# Editing a nanobody against a STAS-like domain-containing protein

The target is a STAS-like domain-containing protein from Flavobacterium.

Target sequence: MNVKMLSFGSSLSSRLKGREVFNIIKPDVLASDLLVLDFEGINLMTLSFGTELFDSLNYNGKENIEIINANQKIESIIKFCMTNLKPVLA

Starting nanobody, numbered sequentially along the chain: QVQLQESGGGLVQAGGSLRLSCAASGRTSFIQTMGWFRQAPGKEREFVAAVNLFTGGTYNADSVKGRFTISRDNAKNTVSLQMNSLKPEDTAVYYCAAATSPFLRLRSFLYWGQGTQVTVSS

Every binding outcome is a prediction from a modelled interface; neither structures nor outcomes are measured.

## 1. R27->G and F109->I

The first mutant combines R27->G in the binder's CDR1 with F109->I in CDR3, and predicted binding is essentially unchanged. Neither it nor the starting design has a reliable position on the target, so contacts offer no explanation. The starting design remains the template, the best design so far.

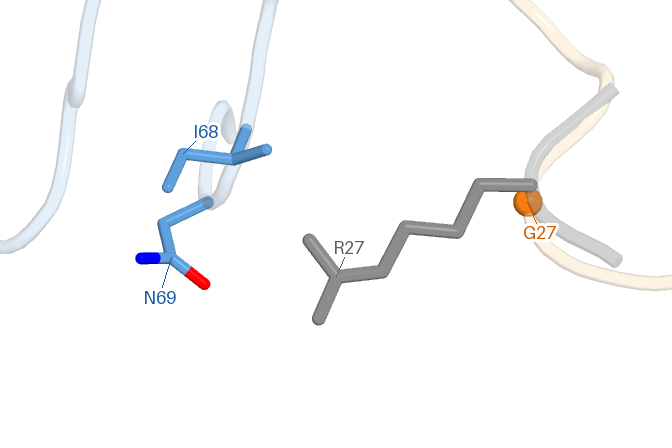
R27->G is shown near target I68 and N69, with the old side chain in gray, the new one in orange and target residues in blue. Here and below, any dashes link polar atoms that lie close in one sampled model; the text goes by what most predictions agree on, which may be fewer bonds.

## 2. F30->Y

With F30->Y in CDR1, predicted affinity decreases. The edit adds a hydroxyl to a nonpolar ring, but the binding geometry is uncertain before and after, leaving the cause open. The template keeps F30.

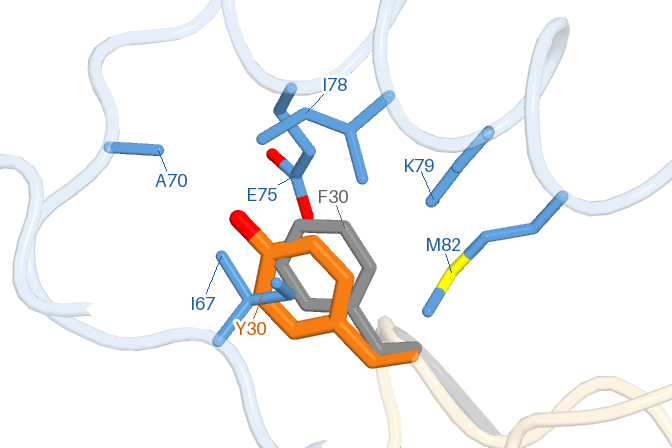
F30->Y is shown with target I67, A70, E75, I78, K79 and M82.

## 3. F54->L

F54->L in CDR2 gives a predicted loss. A smaller aliphatic side chain replaces the ring, though without a dependable model of either complex no particular contact can be blamed. Binder F54 stays.

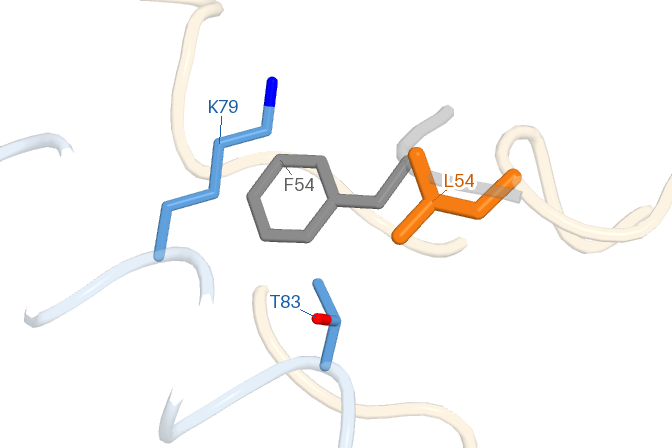
F54->L is shown beside target K79 and T83.

## 4. T100->V and S108->A

When CDR3 receives T100->V and S108->A, computed binding goes down. Each edit removes a hydroxyl with little change in size. The binder's placement remains unresolved, so contacts cannot explain the result, and the pair is set aside.

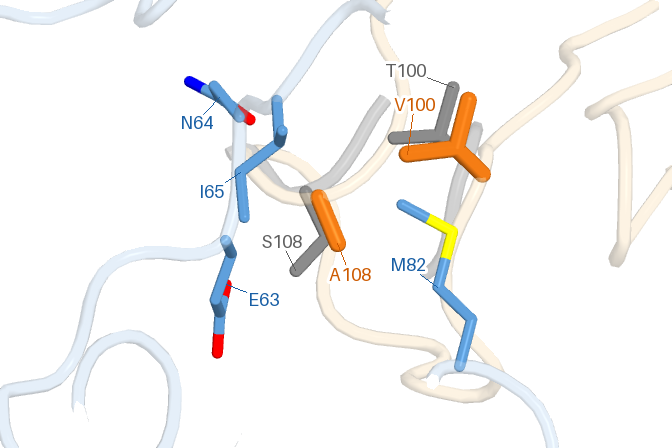
T100->V and S108->A appear with target E63, N64, I65 and M82.

## 5. T100->V, S101->T and F103->N

The CDR3 mutant carrying T100->V, S101->T and F103->N is predicted to bind more tightly. A credible complex now emerges: binder V100 rests against target M82, and binder T101 against target E63 and L85. Binder N103 hydrogen-bonds to target N58 and E63.

Valine plausibly suits the nonpolar methionine, while asparagine offers its polar neighbours bonds that a phenyl ring cannot make. No edit can be credited individually, and all three enter the template.

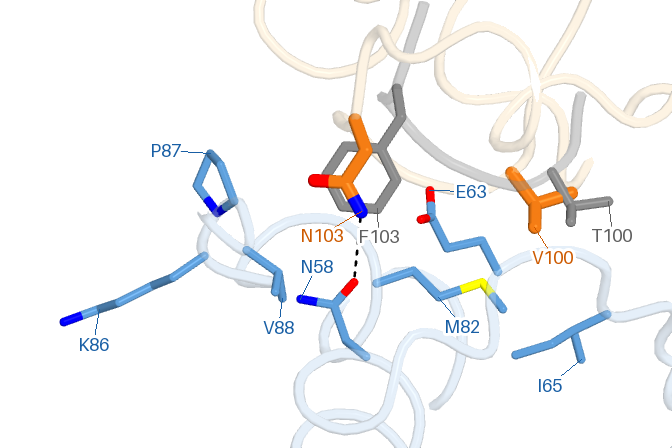
F103->N and T100->V appear among target N58, E63, I65, M82 and V88.

## 6. S108->A

S108->A alone leaves predicted affinity about the same. Binder S108 hydrogen-bonds to target E63, whereas alanine simply lies against it. Elsewhere, binder S29 gains a hydrogen bond to target E75, and binder P102 and L110 meet target P87 and E66, respectively. These contacts may offset the lost bond. The template is unchanged.

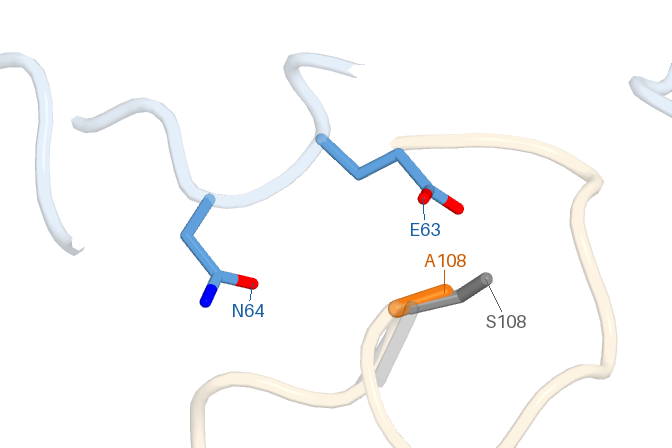
S108->A is shown next to target E63 and N64.

## 7. L104->T

L104->T in CDR3 produces a large predicted gain. The leucine has no consistent partner, but binder T104 forms a main-chain hydrogen bond with the backbone of target V88 and also bonds to the backbone of A90. Binder F47, Y59 and P102 gain contacts with target A90, L89 and P87, respectively.

Threonine favors extended conformations and holds a hydroxyl close to the main chain, which probably helps it secure the target's C-terminal tail. This mutant becomes the template.

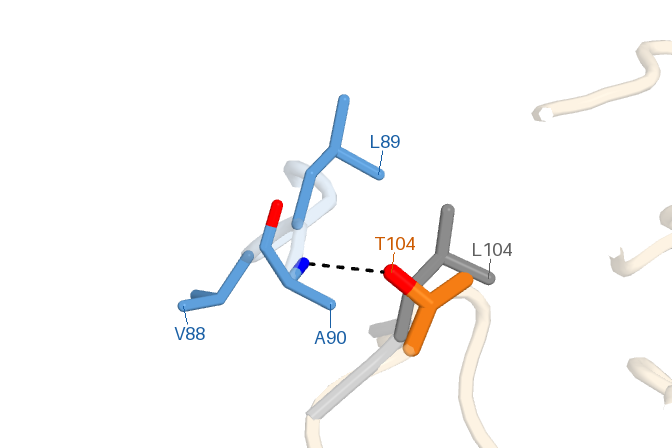
L104->T is shown alongside target V88, L89 and A90.

## 8. S29->F, F30->Y and F109->P

After S29->F, F30->Y and F109->P, predicted binding is greatly reduced, and the binder can no longer be placed reliably. In the template, S29 hydrogen-bonds to target E75, F30 lies against target I67, E75, I78 and K79, and F109 only grazes target N64.

Phenylalanine lacks serine's hydroxyl, tyrosine brings polarity to a partly hydrophobic patch, and proline constrains the CDR3 backbone. Any of these could contribute, and none is kept.

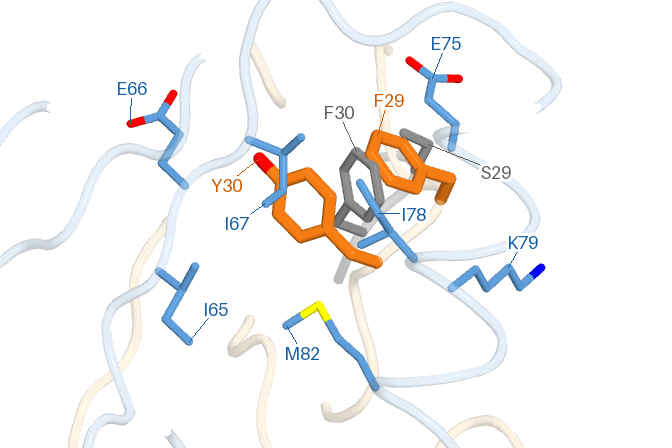
F30->Y and S29->F appear with target residues including I67, E75, I78 and K79.

## 9. V100->T and N103->D

With V100->T and N103->D, predicted affinity decreases sharply and the modelled complex becomes uncertain. Template V100 touches target I65 and M82, nonpolar partners less suited to a hydroxyl. Template N103 hydrogen-bonds to target N58, E63 and the V88 backbone. Aspartate lacks the amide's hydrogen-bond donor and would put a negative charge beside E63. Both edits preserve shape, so chemistry is the likely problem, though their shares are unknown. The template stands.

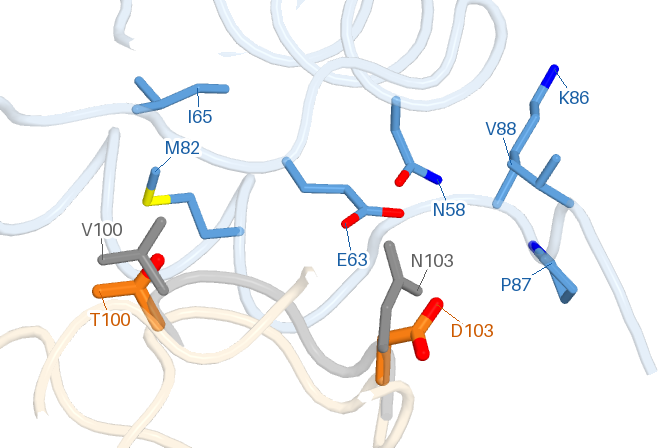
N103->D and V100->T are shown among target N58, E63, I65, M82 and V88.

## 10. V100->L and R105->K

V100->L together with R105->K brings a large predicted loss. Binder L100 still touches target M82 but no longer I65, and binder K105 keeps contact with target V88 but loses arginine's salt bridge to E63. Binder S108 gains packing against target E63, while binder Y111 loses its hydrogen bond to target E66. Preserving hydrophobicity and charge is apparently insufficient when side-chain geometry changes. Neither edit is retained.

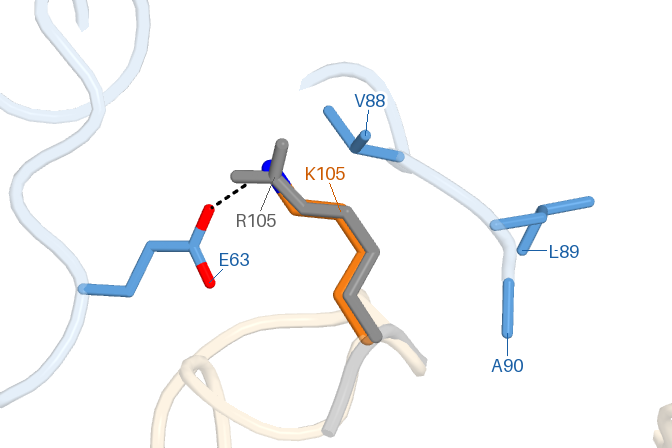
R105->K is shown with target E63, V88, L89 and A90.

## 11. P102->F, F109->L and Y111->F

Combining P102->F, F109->L and Y111->F sends computed binding far down, with no dependable docking remaining. Template P102 sits against target L85 and P87, and phenylalanine would add bulk there while releasing proline's constraint on the loop. Y111->F removes the hydroxyl that probably bonds to target E66, whereas binder F109 has only a marginal contact to lose. The effects cannot be separated, and the template is kept.

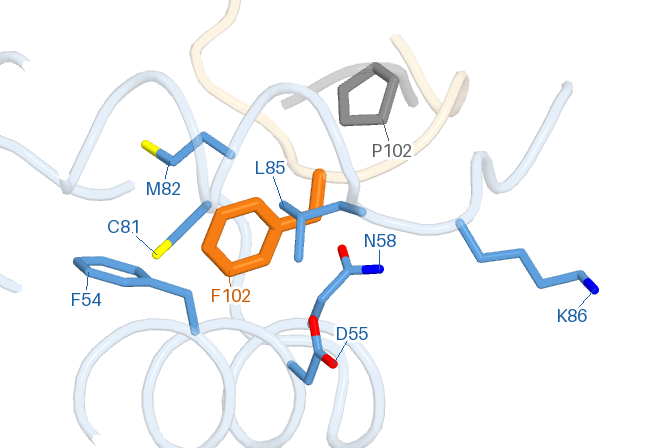
P102->F, with the mutant overlaid on the template's pose, is shown near target F54, D55, N58, C81, M82, L85 and K86.

## 12. F30->L and S108->A

With F30->L and S108->A, predicted affinity increases. Binder L30 meets the same target residues as the ring it replaces: I67, E75, I78 and K79. Binder A108 trades a hydrogen bond to target E63 for packing, and binder L110 gains contact with target I65. The binder loses its Q1 contact with target E66, its S29 backbone bond to target K79 and its V100 contact with target M82.

Since S108->A alone is neutral on an earlier template, a better fit of leucine is the likelier cause, although the contacts do not establish this. Both edits are carried forward.

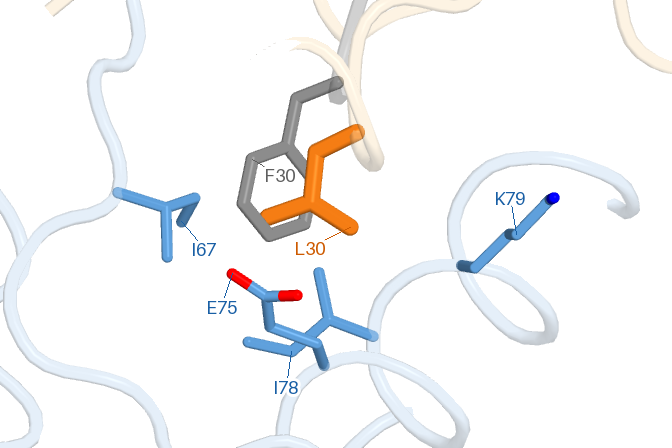
F30->L is shown against target I67, E75, I78 and K79.

## 13. T104->L

The reversion T104->L is predicted to bind much more weakly. Binder L104 keeps the main-chain pairing with target V88 and leans on L89 and A90, but the hydrogen bond to the A90 backbone disappears. In agreement with mutant 7, this suggests that nonpolar contact cannot replace threonine's polar hold on the tail. T104 stays in the template.

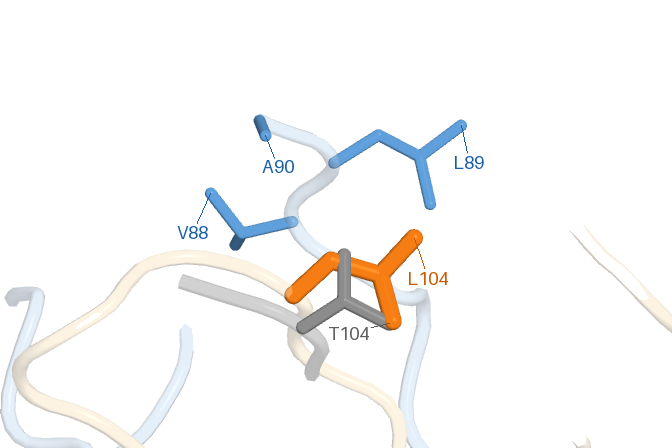
T104->L is shown beside target V88, L89 and A90.

## 14. R105->S

R105->S causes a large predicted loss. In the current template, R105 lies along target E63 and V88. Serine hydrogen-bonds to E63 but gives up the packing on both residues, so a short polar side chain seems unable to stand in for arginine's reach and charge. The edit is dropped.

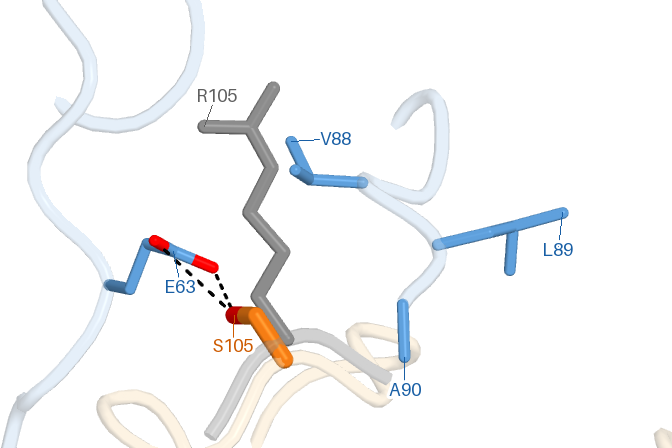
R105->S appears with target E63, V88, L89 and A90.

## 15. R105->L

With R105->L, computed binding goes down steeply. Leucine keeps contact with target E63 and V88 and adds L89 and A90. However, binder N103 loses its hydrogen bond and packing with target E63, and binder T101 leaves target L85. Leucine cannot complement the acidic E63 and appears to disturb the neighbouring loop. The template retains R105.

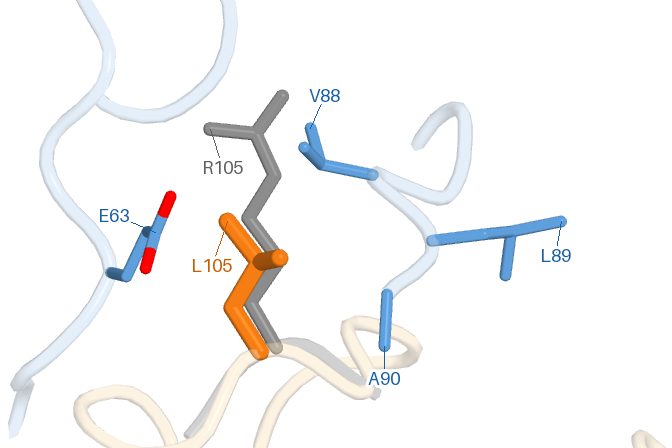
R105->L is shown near target E63, V88, L89 and A90.

## 16. L110->I

After L110->I in CDR3, predicted binding is improved. Both isomers contact target L34, N64, I65 and E66, but binder Y111 now packs against E66 as well as hydrogen-bonding to it. Isoleucine branches closer to the backbone and may seat this segment better against the target's strand, though the contacts change too little to be sure. The edit joins the template.

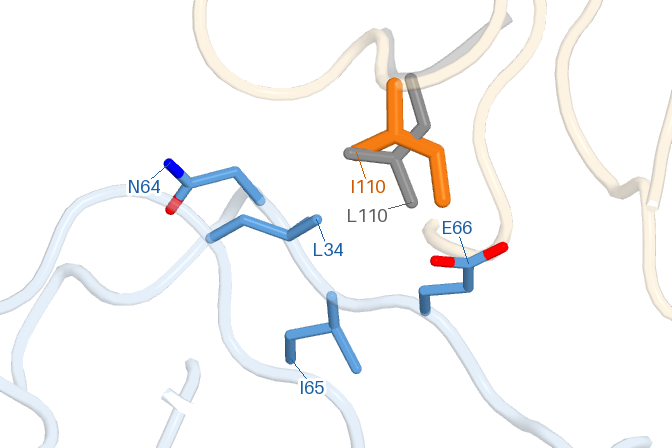
L110->I is shown with target L34, N64, I65 and E66.

## 17. L30->Q, A108->Y and Y111->D

L30->Q, A108->Y and Y111->D together greatly decrease predicted affinity and leave the binder's position in doubt. Glutamine would bring a polar amide to target I67 and I78, and tyrosine might crowd target E63 where alanine fits. Aspartate would face target E66 with a like charge in place of tyrosine's bond and packing. Each is a plausible liability, and the mutant is discarded.

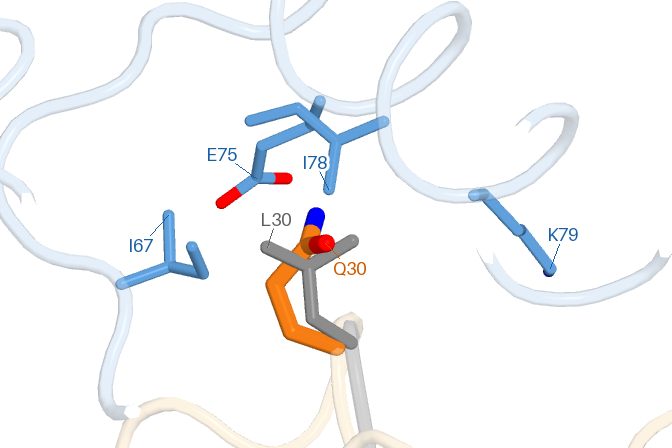
L30->Q, with the mutant overlaid on the template's pose, appears beside target I67, E75, I78 and K79.

## 18. Q32->V, P102->I and Y111->R

For Q32->V, P102->I and Y111->R, the result is a large predicted loss, without a trustworthy complex. Valine cannot reproduce the hydrogen bond from binder Q32 to the backbone of target M82. Isoleucine may reshape the loop where binder P102 meets target L85 and P87. Arginine could in principle pair with target E66, the partner of binder Y111, but any such benefit fails to rescue the combination. The template is unchanged.

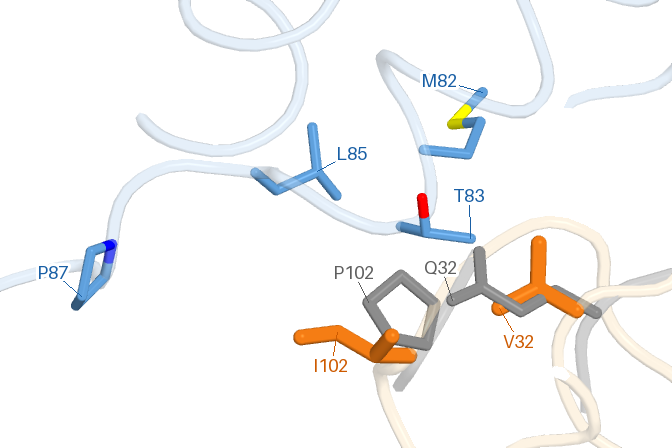
P102->I and Q32->V are shown with target M82, T83, L85 and P87.

## 19. Y59->F, R107->Y and Y111->I

With Y59->F, R107->Y and Y111->I, predicted binding is strongly reduced and no reliable arrangement remains. Binder Y59 touches target L89, a contact phenylalanine might preserve. Binder R107 only brushes target E63 and N64, though its charge may suit that region. Isoleucine cannot make the side-chain hydrogen bond of binder Y111 to target E66. The responsible edit is unknown, and none is adopted.

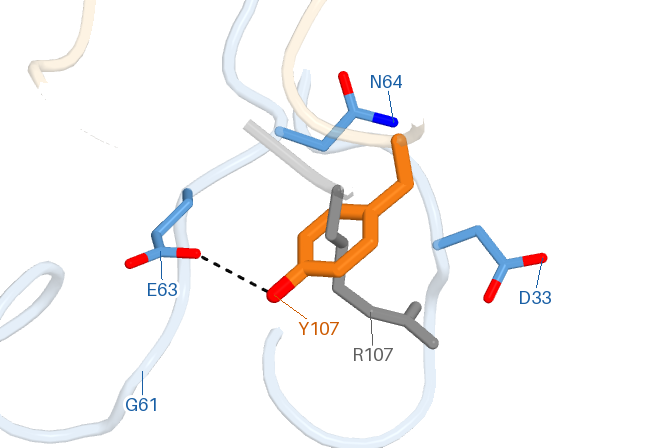
R107->Y is shown near target D33, G61, E63 and N64.

## The final design and what the target favors

The best design overall is mutant 16, which carries F30->L, T100->V, S101->T, F103->N, L104->T, S108->A and L110->I. It is predicted to bind far more tightly than the starting nanobody, through a confidently modelled interface.

Final sequence: QVQLQESGGGLVQAGGSLRLSCAASGRTSLIQTMGWFRQAPGKEREFVAAVNLFTGGTYNADSVKGRFTISRDNAKNTVSLQMNSLKPEDTAVYYCAAAVTPNTRLRAFIYWGQGTQVTVSS

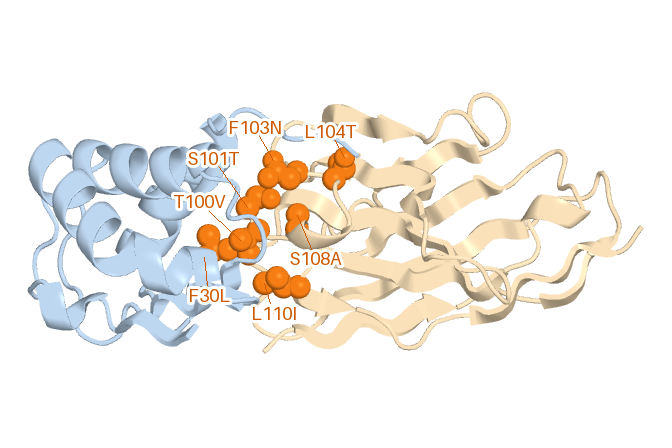
The final complex is shown with the target in pale blue, the binder in pale orange and side chains that differ from the start as orange spheres.

The predictions favor a polar centre in CDR3 that links target E63 to the C-terminal tail. Binder N103 supplies an amide for target N58, E63 and the V88 backbone. Binder T104 bonds to the backbone of target V88 and A90, and binder R105 lies on V88 while forming a salt bridge with E63. Single edits most firmly support threonine at 104 and arginine at 105.

Around this centre, the models favor aliphatic binder residues: L30 against target I67 and I78, V100 against I65, P102 against L85 and P87, and I110 against L34 and I65. Binder F54 adds aromatic contact with target K79 and T83, while binder F47 and Y59 flank the tail. Binder S29, Q32 and Y111 hydrogen-bond to target E75, the M82 backbone and E66, respectively, though these three positions are only edited in combinations.

The predictions argue against leucine at binder position 104 or 105, even where it touches more of the target, and against serine at 105. Less certainly, because the evidence comes from combined edits, they disfavor replacing binder P102 or Y111 and placing acidic side chains opposite target E63 or E66.